The target is a DUF4911 domain-containing protein from Desulfovibrionaceae.

Target sequence: MARKRRPRPCPPPPAQSGRTYVQIKPSDIAMFRFLLEAEDNLALFTIADRFRGVLLLRYSPHQEREFREFMAGLGKEMDIVFLPDPAVSA

Starting minibinder sequence: HNYEVEPRMEIEGGNLVAPLIIRKGEKPLVAEVAFKMENGEAREAKVRMFLRYRDKKGNLQIKSATKIVKAKSMEELIEIAEKEGKKMIEAH

Computed backbone of the complex, before any changes:
């Protein structure tokens, strides 16, 4: 049953999405985009540095297992380097 | 039996590219068809294919292949690439 919308003190969890930076060959960016698009909203991607091939990937914590599984599988067929998150803080 | 194909034409890194998404049920294949353009004609293309499927145990599998294809026109190159993508889907 649908519920009435209520104002609540509990904010939405805006900063709890998963995020990771990866580096791939710049020539693989288009293929990576198409592969990700075929996965039905598995993650959002942003090109952080197109010349270096650095991408920012954001995913729901709810889908973290599926995201990890996809990245591990793709990593066997494409060179993917996981980069440190520059803002590793609580 | 039912294949869905979504061809588009884009320019990536100065090369004319046709990304194809070929789907049979829950088995998407993404192909990148990169044309070798000479004198305004495309007689050769490099086809990079990635297939995602789940095996009988439910494990995610991603397989890739690259093929060089040749034909007399861009349309024929795309048709060959679609055929190669379908063959790869059927092999898994």
């Amino acid at each position: 049953m649908a519920r009435k919308r209520r104002p609540r003190p509990c904010p939405p969890p805006p900063a709890q999405s998963g995020r990771t930076y990866v580096q791939i060959k710049p020539s693989d960016i288009a293929m990576f985009r198409f592969l990700l698009e075929a996965e039905d909203n598995l993650a959002l991607f942003t090109i952080a540095d197109r010349f270096r091939g650095v991408l920012l990937l954001r995913y729901s914590p709810h889908q973290e297992r599926e995201f990890r599984e996809f990245m591990a599988g793709l990593g066997k067929e494409m060179d993917i380097v996981f980069l440190p998150d520059p803002a590793v803080s609580a | 039996h039912n294949y869905e194909v979504e061809p588009r034409m884009e320019i990536e890194g100065g090369n004319l590219v046709a990304p194809l998404i070929i789907r049979k049920g829950e088995k998407p294949l993404v192909a990148e068809v990169a044309f070798k353009m000479e004198n305004g004609e495309a007689r050769e293309a490099k086809v990079r294919m990635f297939l995602r499927y789940r095996d009988k145990k439910g494990n995610l599998q991603i397989k890739s292949a690259t093929k060089i294809v040749k034909a007399k026109s861009m349309e024929e190159l795309i048709e060959i690439a679609e055929k190669e993508g379908k063959k790869m889907i059927e092999a898994h």

All structures and binding effects described here are computed, and none has been measured.

Does P19K hurt the binder's binding? Yes, it is predicted to, and the starting design remains the parent sequence. On strand 3, lysine keeps proline's contact with target F34 and adds a salt bridge to target E37. Binder E10 and E32 also reach F34, but binder V30 loses target M31. The new charge pair may not repay the disturbed hydrophobic fit.

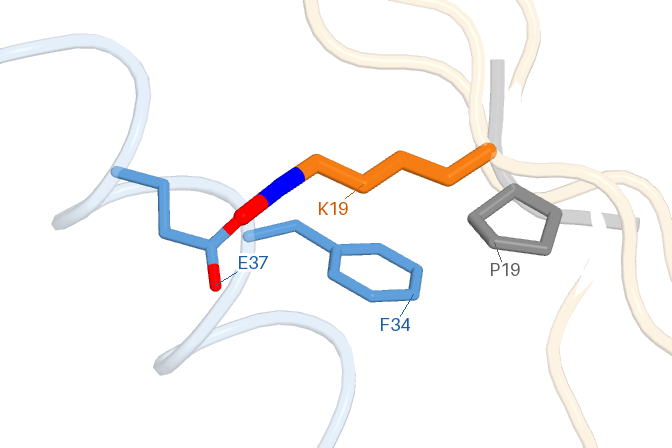
P19K beside target F34 and E37, with the old side chain gray, the new one orange and target residues blue. The close-ups each come from a single predicted structure, whose polar contacts are dashed; the discussion ignores those that don't recur across predictions.

Can you tell whether P28K affects how the binder binds the target? It seems to: predicted binding improves, and this mutant becomes the parent sequence. Proline on strand 4 only grazes target A38, whereas lysine rests against it, probably thanks to its longer reach.

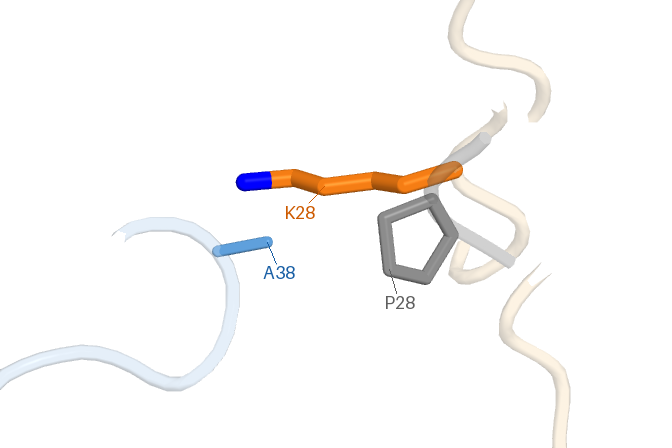
P28K beside target A38.

Would E32N+S64R help or hurt the interaction? Hurt, and badly, in the prediction, so neither replacement is kept. On strand 4, N32 settles against target M31, which glutamate only brushed. On strand 6, R64 gains a salt bridge to target E77 but alters the hydrogen bonding that serine had there. These contacts do not explain the loss or single out either replacement.

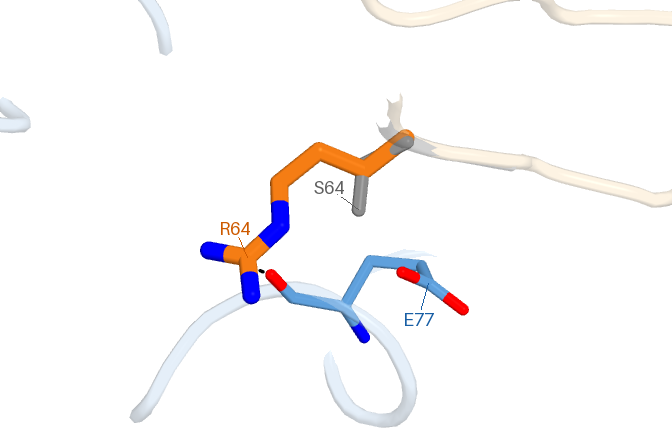
S64R beside target E77.

Does L60R hurt binding? Yes, modelled binding falls sharply, and leucine stays. On strand 6, L60 lies against target E69 and F70, with a backbone hydrogen bond to E69. Arginine instead pairs with target E66, and binder R54 loses its salt bridge to E69. The new pairing seems a poor substitute for leucine's seat on the helix.

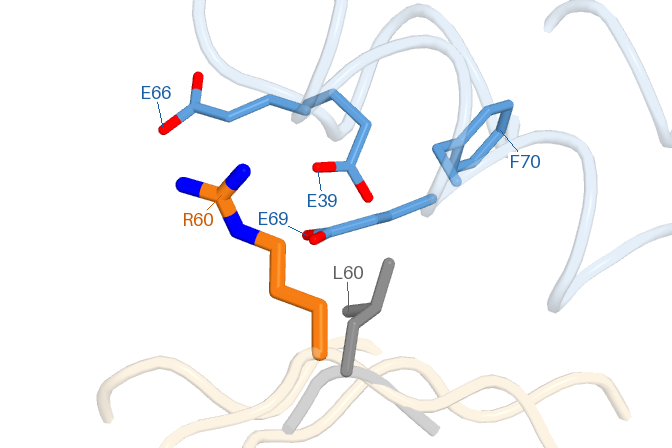
L60R with target E39, E66, E69 and F70.

Does R8E affect how the binder binds? It doesn't appear to in the prediction, and the parent sequence stands. This loop arginine only skims target F34 and E37, and glutamate makes no lasting contact, so there is probably little to lose.

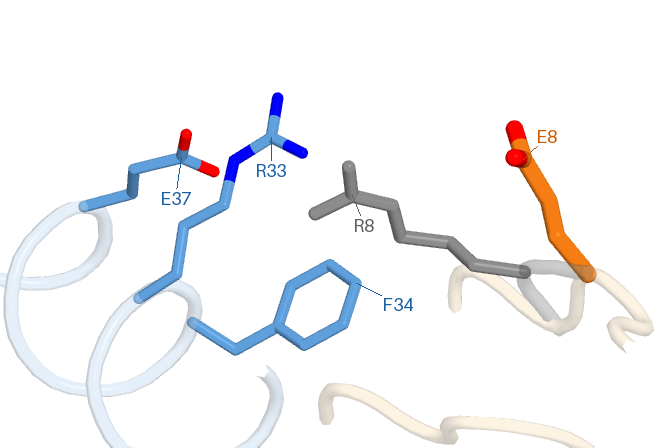
R8E with target R33, F34 and E37.

Would P19I+I62Q help or hurt? It is predicted to hurt greatly, and the mutant is dropped. In the parent sequence, P19 meets target F34, while I62 on strand 6 covers target F70, G73 and L74. The mutant cannot be placed reliably on the target, so its contacts are unknown. Polar glutamine may suit that nonpolar patch poorly, but P19I could also contribute.

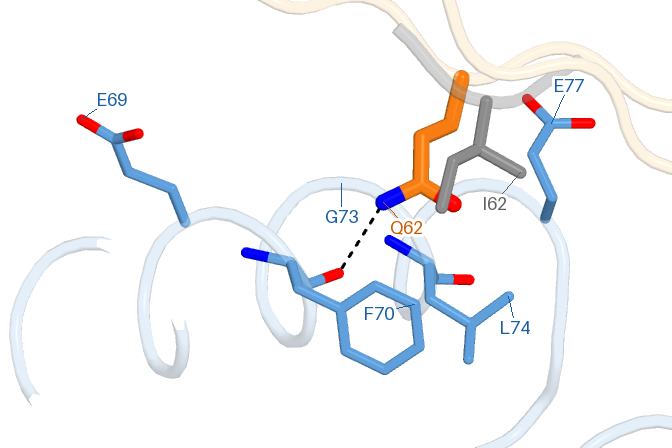
I62Q with target E69, F70, G73, L74 and E77.

Does V30W hurt binding? Yes, the computed loss is large, so valine remains. From strand 4, valine nestles among target M31, F34 and L35. Tryptophan retains M31 and F34 but loses L35, suggesting that its rings are too bulky to sit as deeply.

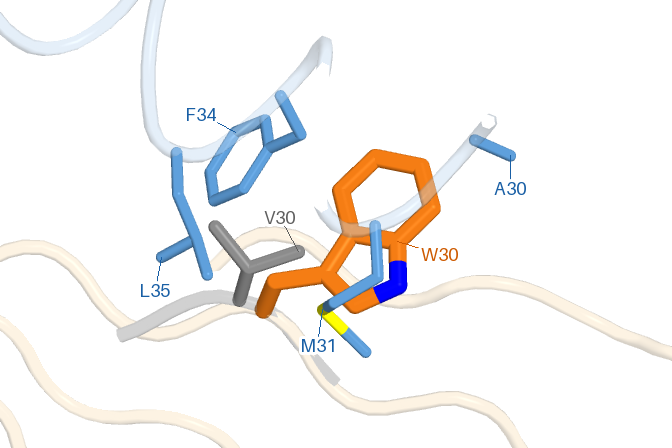
V30W with target A30, M31, F34 and L35.

Can you tell whether R48S affects binding? It seems to: predicted binding weakens, and arginine is retained. R48 on strand 5 forms a salt bridge with target D28, while serine merely brushes target M31. A short, neutral side chain cannot supply that charge pair, which likely accounts for the decline.

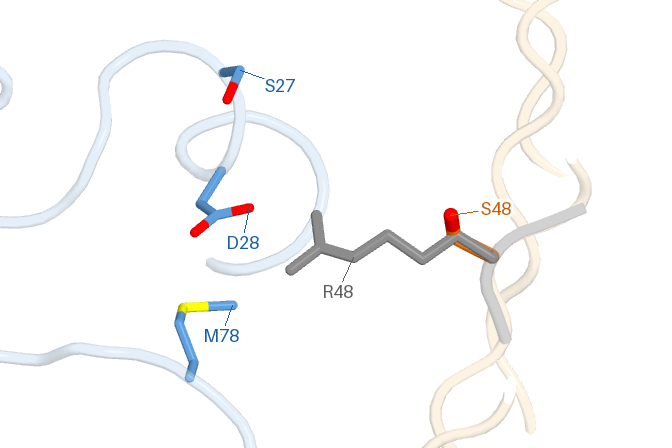
R48S with target S27, D28 and M78.

Would K63N help or hurt the interaction? Neither, really, as modelled, and the parent sequence is unchanged. Lysine and asparagine at this strand 6 position both make only glancing contact with target E77.

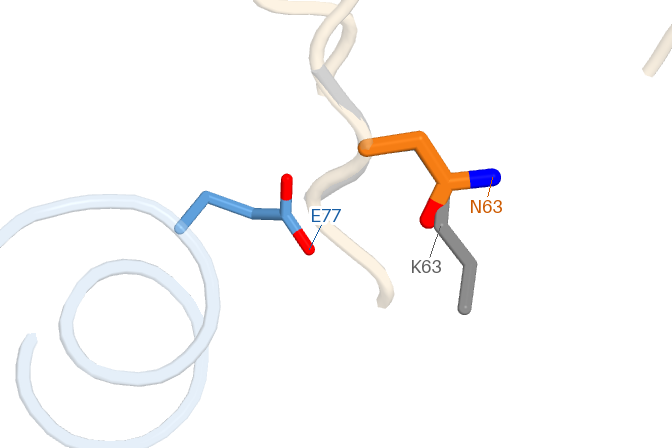
K63N beside target E77.

Does E32M hurt binding? No, it is predicted to help greatly, and this mutant becomes the parent sequence. Glutamate on strand 4 hardly reaches target S27 and M31, whereas methionine lies across target A30, M31 and F34. A flexible, nonpolar chain plausibly matches this greasy surface better than a charged one. Elsewhere, binder E12 pairs with target R33, and binder V17 and R48 meet target F34 and M31 respectively, though binder F50 loses target M78.

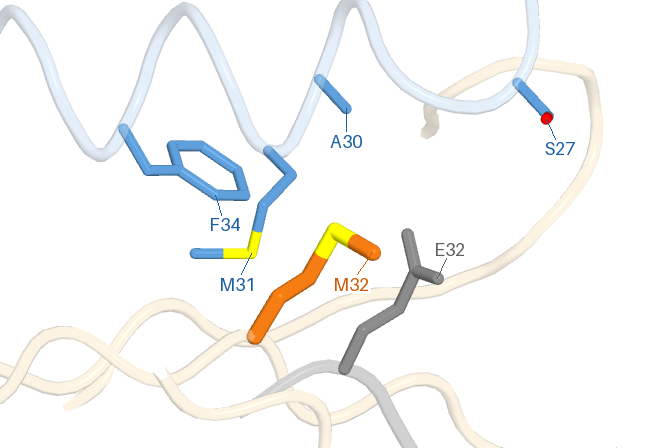
E32M with target S27, A30, M31 and F34.

Does F50L+R52E affect how the binder binds? It seems to: computed binding weakens severely, and both strand 5 replacements are discarded. Leucine holds target M31 and L35 but lacks phenylalanine's reach to L74 and E77. Glutamate turns a salt bridge with target E39 into a meeting of like charges. Binder K28 shifts from target A38 to E39, and binder V17 leaves target F34. Lost packing and repulsion may both matter, but their shares cannot be separated.

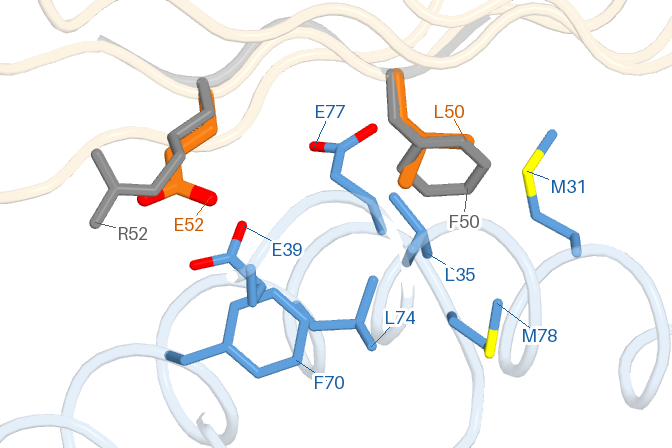
F50L+R52E with target M31, L35, E39, L74 and E77.

Would L60Q+S64H help or hurt? Hurt, by a wide predicted margin, so the parent sequence stands. Glutamine gives up leucine's hold on target E69 and F70, and binder R54 again loses its salt bridge to E69. Histidine keeps the packing and backbone hydrogen bond with target E77, but not serine's side-chain hydrogen bond. The echo of L60R suggests that losing leucine matters, though this pair does not isolate it.

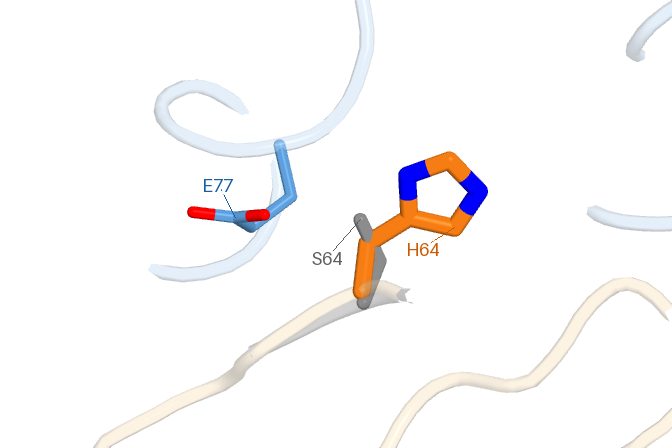
S64H beside target E77.

Does I62V hurt binding? Yes, it is expected to, and isoleucine stays. Valine still touches target G73 and picks up E77, but lets go of F70 and L74, while binder L60 also loses target F70. Isoleucine's extra carbon appears to help fill this hydrophobic patch.

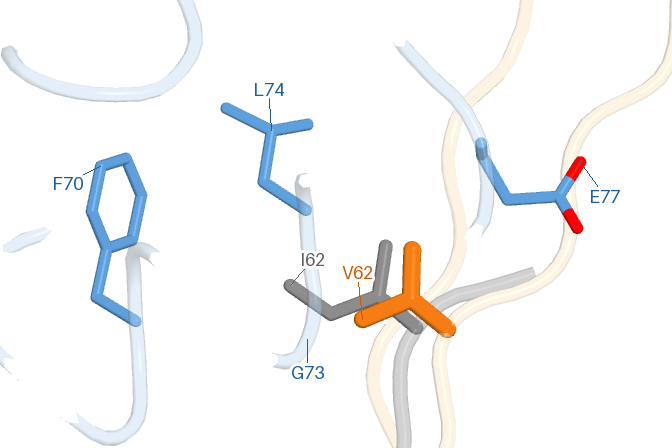
I62V with target F70, G73, L74 and E77.

Can you tell whether P7S+I21F affects binding? It seems to: modelled binding improves, and both replacements enter the parent sequence. On strand 3, isoleucine meets only target A38, while phenylalanine spreads over F34, E37 and A38. Some packing is lost: binder V17 with target F34, binder K28 with target A38, and binder M32 with target A30. Position 7 on strand 1 has no stable target contact either way, so the ring is the likelier contributor, although it is not tested alone.

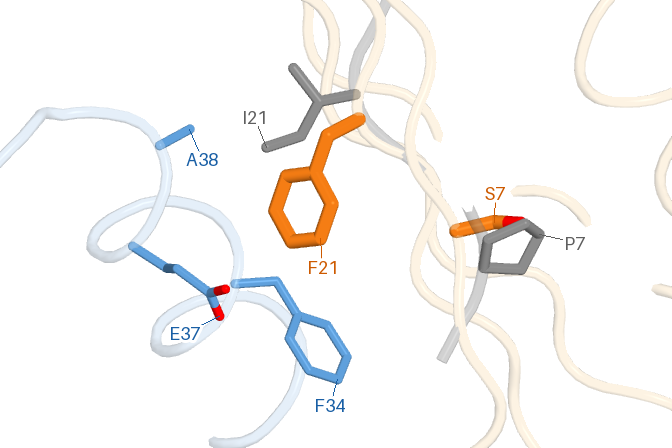
P7S+I21F with target F34, E37 and A38.

Would E12V help or hurt the interaction? Neither, really, in the prediction, and glutamate stays. Valine on strand 2 preserves the contact with target A30 but forfeits the salt bridge to target R33, which suggests that this bridge is dispensable.

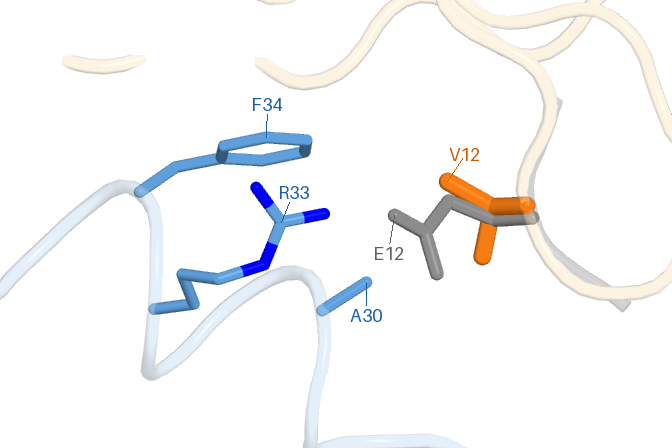
E12V with target A30, R33 and F34.

Does K63R hurt binding? No, computed binding is essentially unchanged, and lysine is kept. Arginine, like lysine, scarcely reaches target E77. Binder V17 regains target F34 without evident benefit.

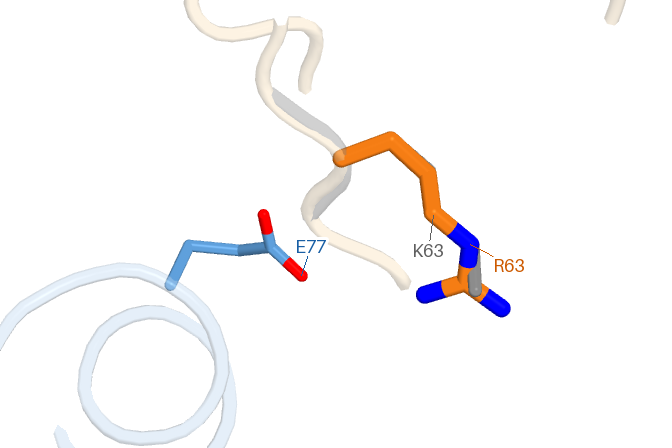
K63R beside target E77.

Does S64R alone affect how the binder binds? It doesn't appear to, as modelled, so serine remains. Arginine still leans on target E77, trading serine's hydrogen bonding for a salt bridge and a hydrogen bond to that residue's backbone, apparently an even exchange. This points to E32N as the trouble in E32N+S64R, although the parent sequence has since changed.

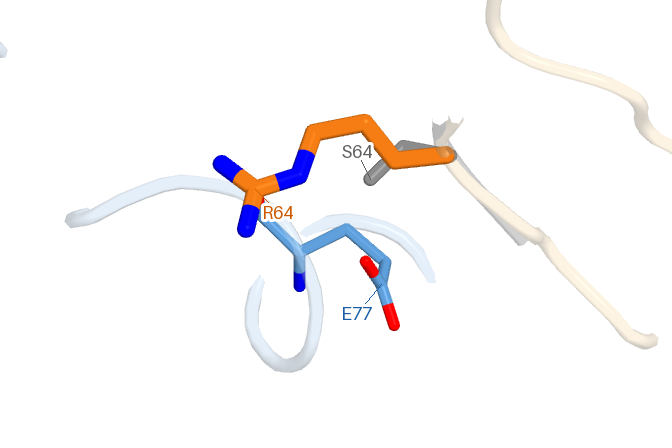
S64R beside target E77.

The best design carries P7S+I21F+P28K+E32M. It is predicted to bind far better than the starting design, and its interface is modelled with confidence.

Final sequence: HNYEVESRMEIEGGNLVAPLFIRKGEKKLVAMVAFKMENGEAREAKVRMFLRYRDKKGNLQIKSATKIVKAKSMEELIEIAEKEGKKMIEAH

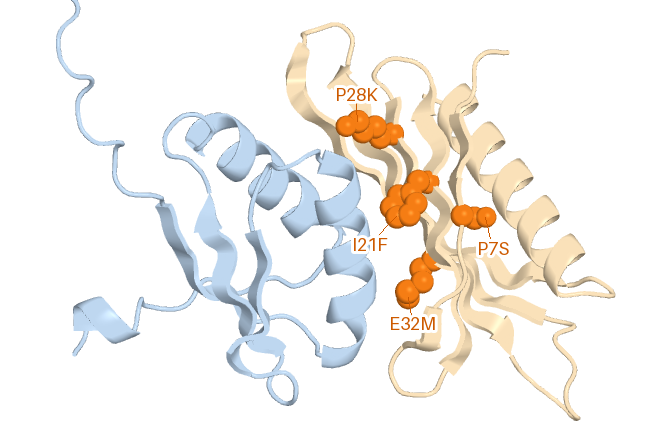
The whole final complex, with the target pale blue, the binder pale orange and side chains that differ from the start as orange spheres.

The predictions favor a binder whose strands cover the target's helices with well-fitted nonpolar side chains. Around target M31, F34, L35 and A38, that means proline at binder position 19, compact valine at 30, flexible methionine at 32 and probably an aromatic ring at 21, with lysine at 28 reaching A38. Binder F50 spans from target M31 to L74, while binder L60 and I62 cover the helix around target F70.

Around this core, the favored design sets binder K28, R48, R52 and R54 against the target's acidic D40, D28, E39 and E69 respectively, with R48 the most directly tested of these charge pairs. Serine or arginine at binder position 64 serves for target E77, and binder positions 8, 12 and 63 tolerate the replacements tried.

The predictions argue against lysine at binder position 19, great bulk at 30, a short neutral residue at 48, polar or charged residues at 60 and a smaller side chain at 62. Less certainly, they disfavor asparagine at 32, a smaller residue at 50 and an acid at 52. A new salt bridge is not expected to pay when it comes at the cost of hydrophobic packing.